Substitutions in a minibinder against an Allokutzneria DUF4232 domain-containing protein

The target is a DUF4232 domain-containing protein from Allokutzneria.

Target sequence: MRVALVAVALLLSACTSAPPPPPPPPSVPEPCMKVTTGIVDAALGFRQMGLELANCGGKPFEVNGYPVVKFFDAEGNLLDLTVGHSATDDPGAKPLTIKPGERLVSHLSWRNTVTGIDRVPYTATALEIAPLEGVPGQKIDPRTTLDLGNTSRVDVTAWMPRT

Starting binder sequence: REIDYDKLFEKLNSKDMRKFLRGDQKEIDEALEVVWELVKDEAKAKGFTKEEFIEEVLKNLKQ

In silico complex, binder last:
Amino acid sequence: MRVALVAVALLLSACTSAPPPPPPPPSVPEPCMKVTTGIVDAALGFRQMGLELANCGGKPFEVNGYPVVKFFDAEGNLLDLTVGHSATDDPGAKPLTIKPGERLVSHLSWRNTVTGIDRVPYTATALEIAPLEGVPGQKIDPRTTLDLGNTSRVDVTAWMPRT
Amino acid sequence: REIDYDKLFEKLNSKDMRKFLRGDQKEIDEALEVVWELVKDEAKAKGFTKEEFIEEVLKNLKQ
Repeated sequence: MRVALVAVALLLSACTSAPPPPPPPPSVPEPCMKVTTGIVDAALGFRQMGLELANCGGKPFEVNGYPVVKFFDAEGNLLDLTVGHSATDDPGAKPLTIKPGERLVSHLSWRNTVTGIDRVPYTATALEIAPLEGVPGQKIDPRTTLDLGNTSRVDVTAWMPRT
Repeated sequence: REIDYDKLFEKLNSKDMRKFLRGDQKEIDEALEVVWELVKDEAKAKGFTKEEFIEEVLKNLKQ
């Protein structure tokens, strides 16, 4: 009984100090950029997948450019294809200020066309997307397979305001 | 007799393409009229009537 009372007293002594305020949340690197993907829209062999860029930090920053996208198959191989600017949808890069909690949008588009026998059709199951050239890529699960056909071409737009 | 969707998309602007991706039936019908006007000479040469062309496109819409 006396040994148990000493143990309880030590625990009570540990609890009698006012706890320090909780530590601030872990700081995030500035600028903090989070890329996410939307669903794949489809019609007539055309595919389009939305991208979002969120400012997850505490300070505004400037965005002027394009996402940099790499596609990977189920075996982890990098697919050898061209990612270029969409002739129909790309407004071109412009300086944009993105405030904390704001989002910008882009999209990827492609054809699932398979023609000829000289190129193997691609199927991607994973992405690596850098928010901008020179920024580390983020590994992204698109949560579906991407039927890229064998055109070896994907189109991208600049980051643009969400409307 | 097949529709060359790659050539079709080279001619179609993004606004009409998005009607096929996300549009309601009225918007899809509008996009079909635009597509027909862009390709009708080629489609007729392949033996399509307008009705046959529209039916074939609608059959493949969510491909």

All structures and binding outcomes described here are computed rather than measured.

Trial 1 makes Y5I and L61K in the binder. Both original residues rest against target L44, and L61 also forms a backbone hydrogen bond with it. The variant is predicted to bind far less tightly than the starting design. It has no reliable placement on the target. Shrinking one neighbour of L44 and charging another may spoil its hydrophobic surroundings, though the two effects cannot be separated.

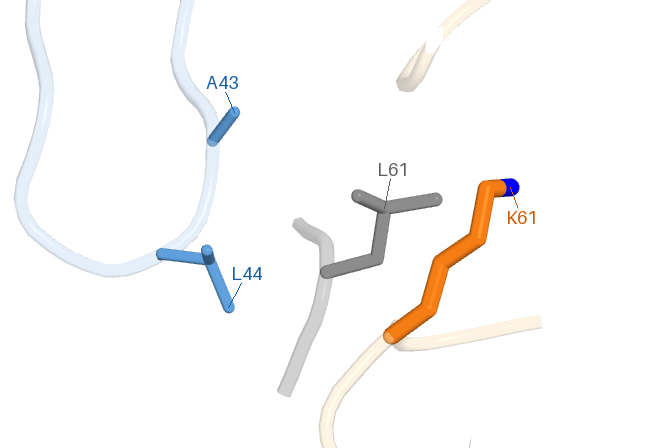
L61K near target A43 and L44, with the old side chain gray, the new one orange and target residues blue. Throughout, dashed lines are the polar contacts of just the one model drawn; the text goes by what most predictions agree on, which may be fewer bonds.

Trial 2 applies D16Q and A31L to the starting design, at positions in helices 2 and 3 that make no persistent target contact. With both substitutions, predicted binding is better, and they are carried forward. Neither new residue engages the target, and binder L21 loses its contact with target A43, so the contacts do not explain the gain.

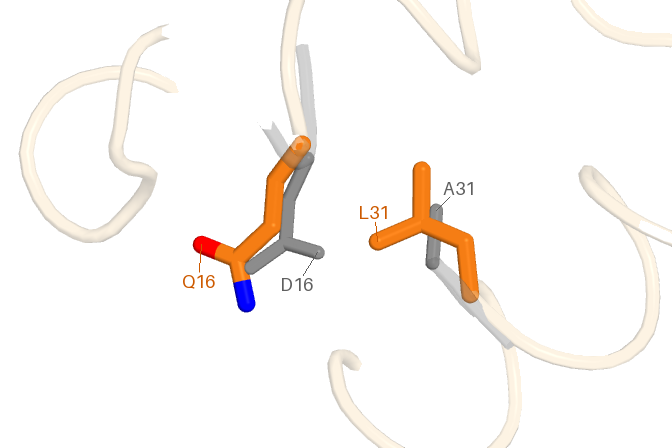
D16Q and A31L, with no target residue close enough to be drawn.

Trial 3 combines F9Y and Q63E. Binder F9, in helix 1, lies against target L44 and F46, while the terminal Q63 makes backbone hydrogen bonds with target L44, G45 and R47. Against the best design so far, the variant is at a predicted disadvantage. Both positions lose L44 and keep their other partners. Either the added hydroxyl or the new negative charge could be responsible.

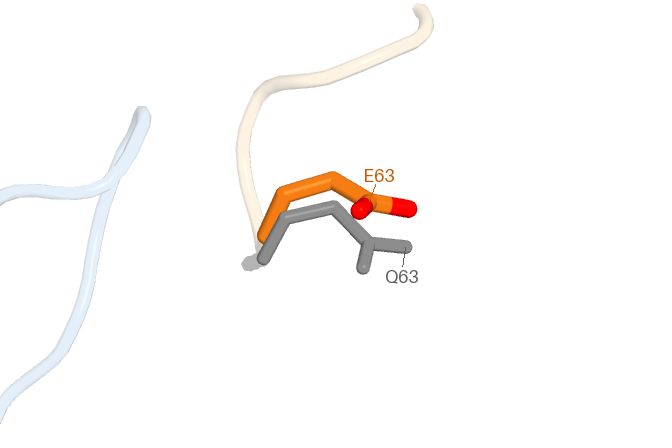
Q63E, with no target residue near enough to show.

Trial 4 makes M17L in binder helix 2, where methionine contacts target F46. The substitution pushes predicted binding upward and is retained. Leucine keeps the F46 contact and also reaches target T88. A branched, less flexible hydrophobic side chain may settle more readily against the aromatic ring.

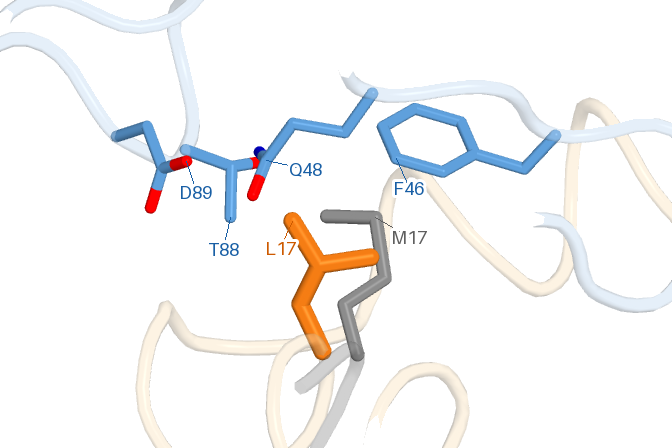
M17L with target F46, Q48, T88 and D89.

Trial 5 pairs D6Y with R22L. Binder D6 forms a salt bridge with target R111 and a hydrogen bond with target T113, and binder R22 forms a salt bridge with target D41. With both in place, the variant is predicted to fall far short of the best design so far. No dependable bound arrangement emerges, plausibly because two complementary charge pairs are removed at once.

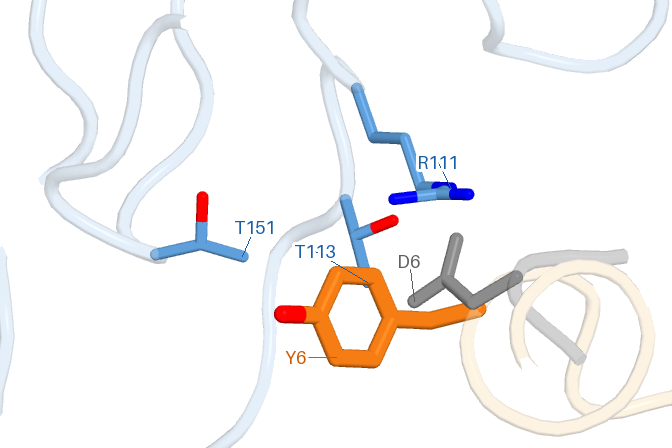
D6Y with target R111, T113 and T151.

Trial 6 introduces Y5R and N60I. Binder Y5, in helix 1, sits against target L44, which binder N60, in helix 4, only grazes. In models of the complex, the variant binds far less favorably than the best design so far. Its position on the target is uncertain. A charge beside L44 may be costly, but so may replacing the small, polar asparagine.

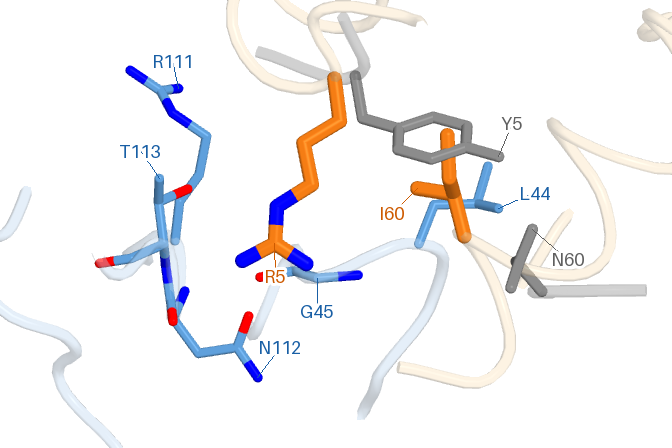
Y5R and N60I, laid onto the earlier design's pose, with target L44, G45, R111, N112 and T113.

Trial 7 makes L21K and L61I. Binder L21 lies across the target strand residues D41, A42, F46 and Q48, and binder L61 holds target L44. The resulting complex is predicted to be much weaker than that of the best design so far, and its contacts cannot be assigned. Lysine may be hard to bury against the strands, and isoleucine's branching close to the backbone may fit poorly beside L44.

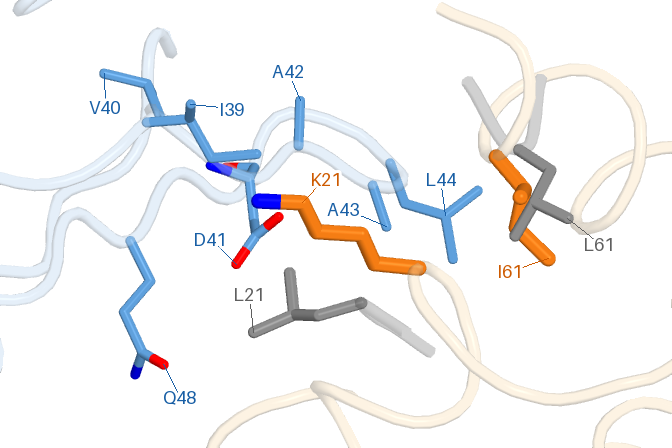
L21K and L61I, laid onto the earlier design's pose, with target I39, V40, D41, A42, A43, L44 and Q48.

Trial 8 tests N13S in a binder loop, where asparagine brushes target T88. If this substitution is made, binding is expected to be poorer than for the best design so far. Serine makes no lasting target contact, although binder F9 gains one with target R111. These changes explain little, and the asparagine may instead help shape the turn into helix 2.

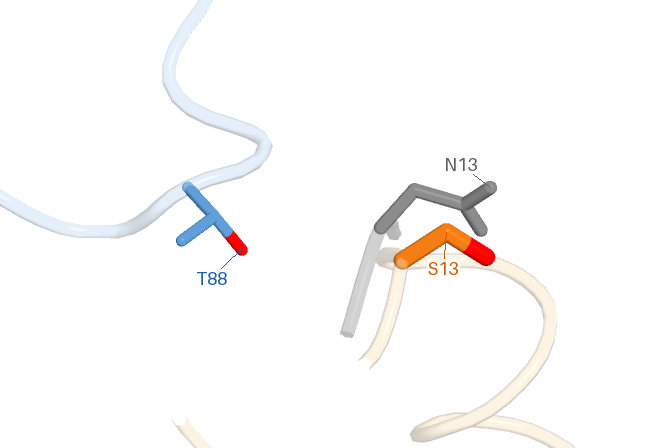
N13S with target T88.

Trial 9 combines L17I and K19I in helix 2. Binder L17 touches target F46 and T88, whereas K19 has no regular partner on the target. Compared with the best design so far, the variant has the predicted advantage, and both substitutions are kept. I17 retains F46 but gives up T88, so that contact seems dispensable, and I19 stays out of the interface. The contacts do not account for the gain, and neither substitution can be credited alone.

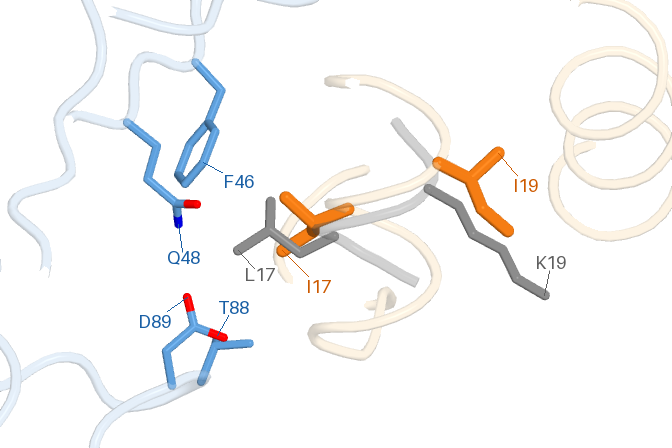
L17I and K19I with target F46, Q48, T88 and D89.

Trial 10 makes R22N, replacing the binder arginine that forms a salt bridge with target D41. This leaves predicted binding essentially where it was, and R22 stays. Asparagine forms a hydrogen bond with D41, which suggests that a neutral polar partner can stand in for the charge pair.

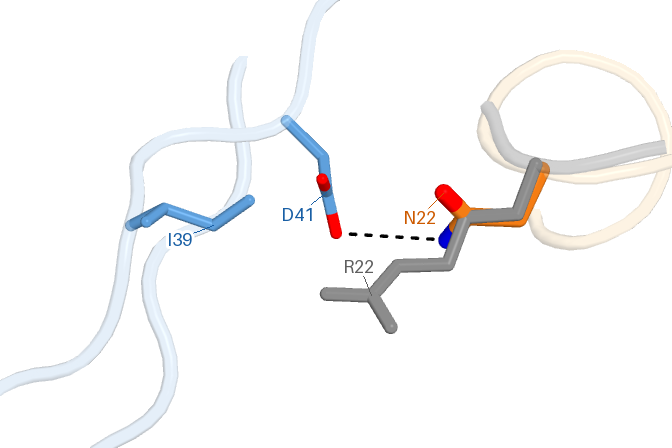
R22N with target I39 and D41.

Trial 11 introduces F20Y and L61T, at two binder positions that press against target L44. With these in place, the binder is predicted to underperform the best design so far by a wide margin. Its bound position cannot be established. Each substitution brings a hydroxyl toward the target leucine, probably making its surroundings too polar, though either could dominate.

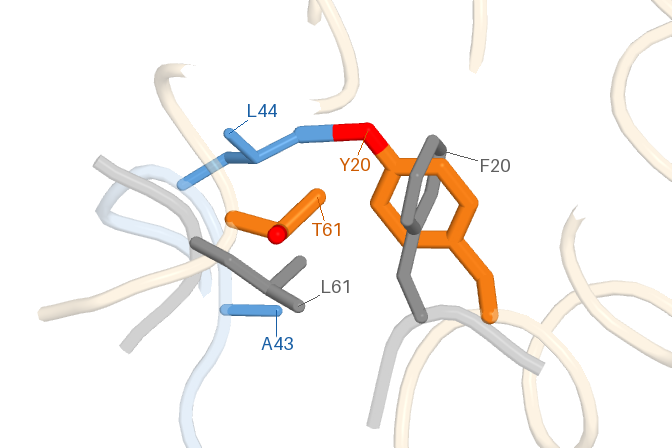
L61T and F20Y with target A43 and L44.

Trial 12 pairs D6W with L12F. Binder D6 engages target R111 and T113, and the binder's loop residue L12 only skims target T88. The modelled variant binds much less favorably than the best design so far. Tryptophan still lies against R111, but the salt bridge and the hydrogen bond to T113 are gone, while F12 remains marginal. The lost polar interactions are the likelier cause, although D6W is not tested alone.

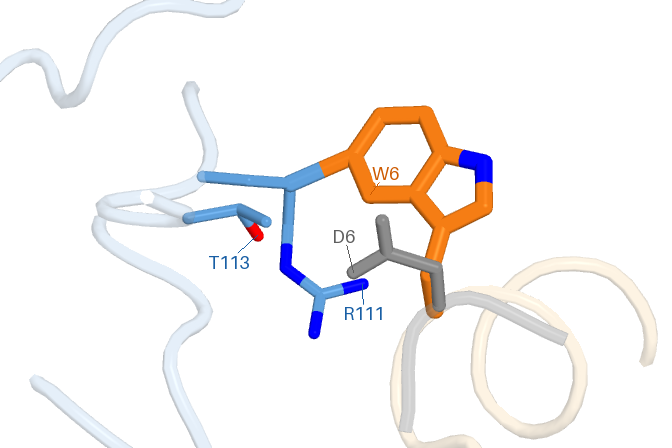
D6W with target R111 and T113.

Trial 13 makes F9H, where the binder phenylalanine contacts target L44, F46 and R111. The variant is computed to bind less tightly than the best design so far. Histidine keeps F46 and R111 but loses L44. Its smaller, more polar ring is probably a poorer match for this largely hydrophobic site.

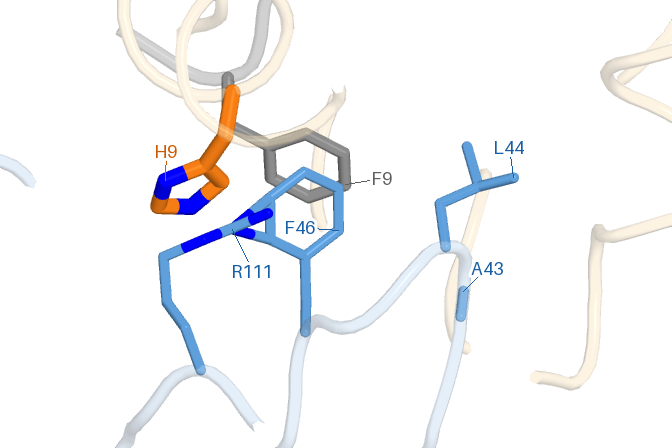
F9H with target A43, L44, F46 and R111.

Trial 14 combines Y5F and N60Y. Binder Y5 leans on target L44, and binder N60 makes only glancing contact with it. With both substitutions, binding is expected to be far poorer than for the best design so far. The variant cannot be placed reliably. Removing a hydroxyl is the smaller chemical change, so the bulky ring at position 60 is the more plausible cause.

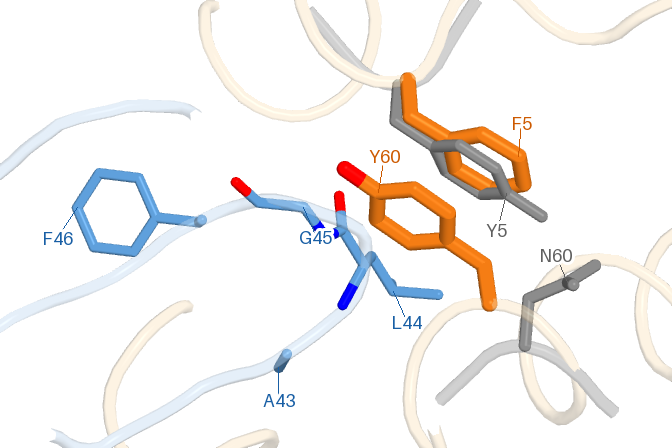
N60Y and Y5F, laid onto the earlier design's pose, with target A43, L44, G45 and F46.

Trial 15 tests Y5F alone, again changing the binder ring beside target L44. The predicted comparison with the best design so far is roughly a tie, and Y5 stays. Phenylalanine preserves the L44 contact, and binder S14 gains one with target D89. The hydroxyl thus appears unnecessary, which implicates N60Y, alone or in combination, in the preceding result.

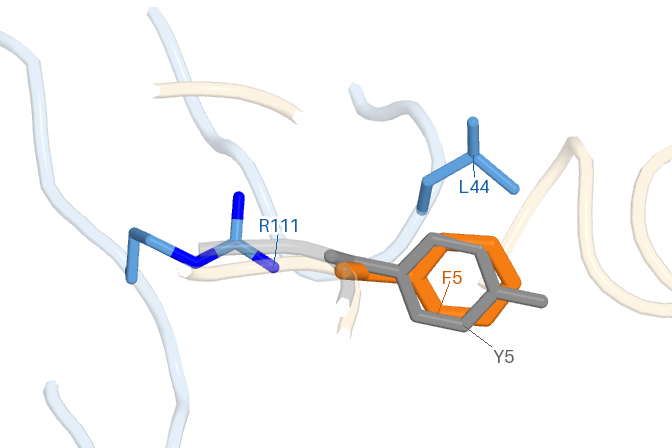
Y5F with target L44 and R111.

Trial 16 introduces F9V and S14D. Binder F9 spans target L44, F46 and R111, while binder S14, at the start of helix 2, lightly meets target T88 and D89. The pair pushes predicted binding sharply below that of the best design so far. Valine reaches only F46, and the new aspartate sits against the likewise negative D89. Lost packing and charge repulsion may both contribute.

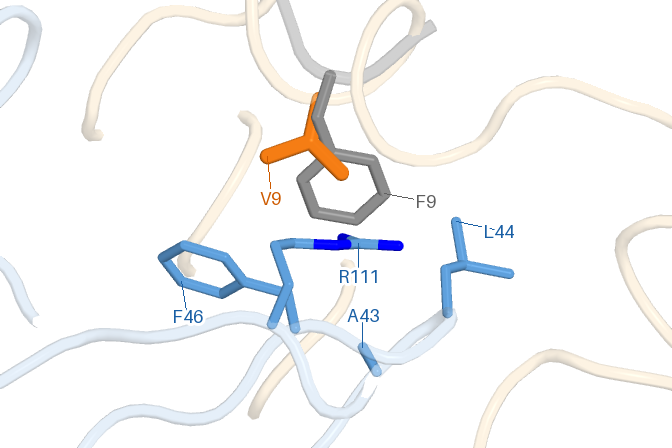
F9V with target A43, L44, F46 and R111.

Trial 17 makes F9Y alone, at the binder ring contacting target L44, F46 and R111. With tyrosine in place, the binder is predicted to trail the best design so far. Y9 keeps these contacts and adds a hydrogen bond to the backbone of target A43, so lost contacts are not the explanation. The new bond may fail to repay the cost of removing the hydroxyl from water, consistent with the result for polar histidine.

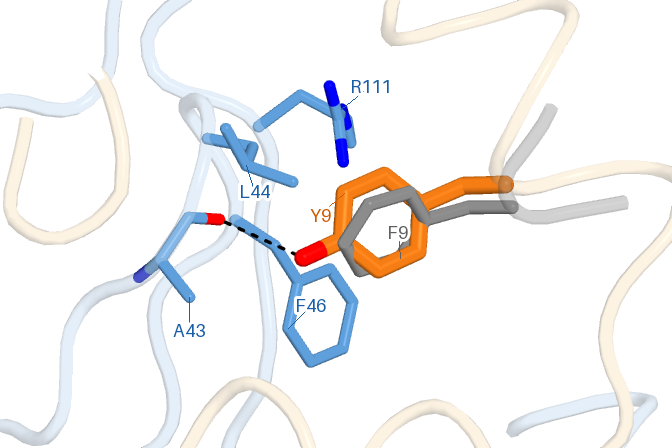
F9Y with target A43, L44, F46 and R111.

The best design overall comes from trial 9 and carries D16Q, M17I, K19I and A31L relative to the start. It is predicted to bind far better than the starting design, with a confidently modelled interface.

Final binder sequence: REIDYDKLFEKLNSKQIRIFLRGDQKEIDELLEVVWELVKDEAKAKGFTKEEFIEEVLKNLKQ

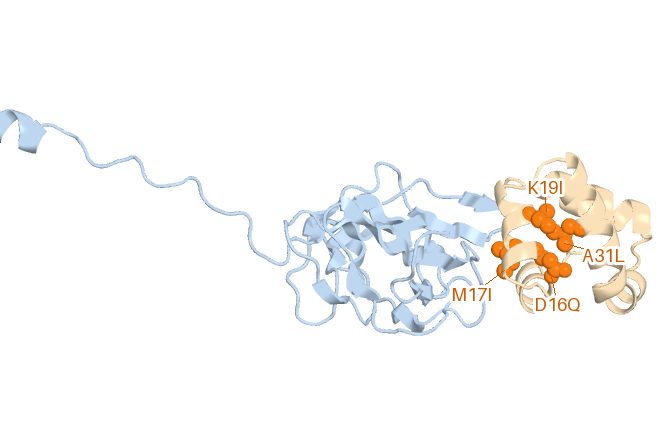
The whole final complex, with the target pale blue, the binder pale orange and side chains that differ from the start as orange spheres.

The predictions favor a binder that surrounds target L44 with hydrophobic side chains, here Y5, F9, F20, V57 and L61, and covers target F46 with F9, I17 and L21. Position 5 accepts tyrosine or phenylalanine, whereas position 9 prefers phenylalanine to tyrosine or histidine. Position 17 does well with leucine, or with isoleucine alongside I19. Around this core, the models favor aspartate at binder position 6 for target R111 and T113, and arginine or asparagine at position 22 for target D41. Binder L61 and Q63 add backbone hydrogen bonds to the target's L44–G45 loop.

The predictions also favor keeping binder N13 and N60 despite their slight contacts, and suggest that gains can come from outside the interface. They argue against adding polarity or charge to the hydrophobic core, shrinking its aromatic rings, and placing an acidic residue beside target D89, although much of that evidence comes from paired substitutions.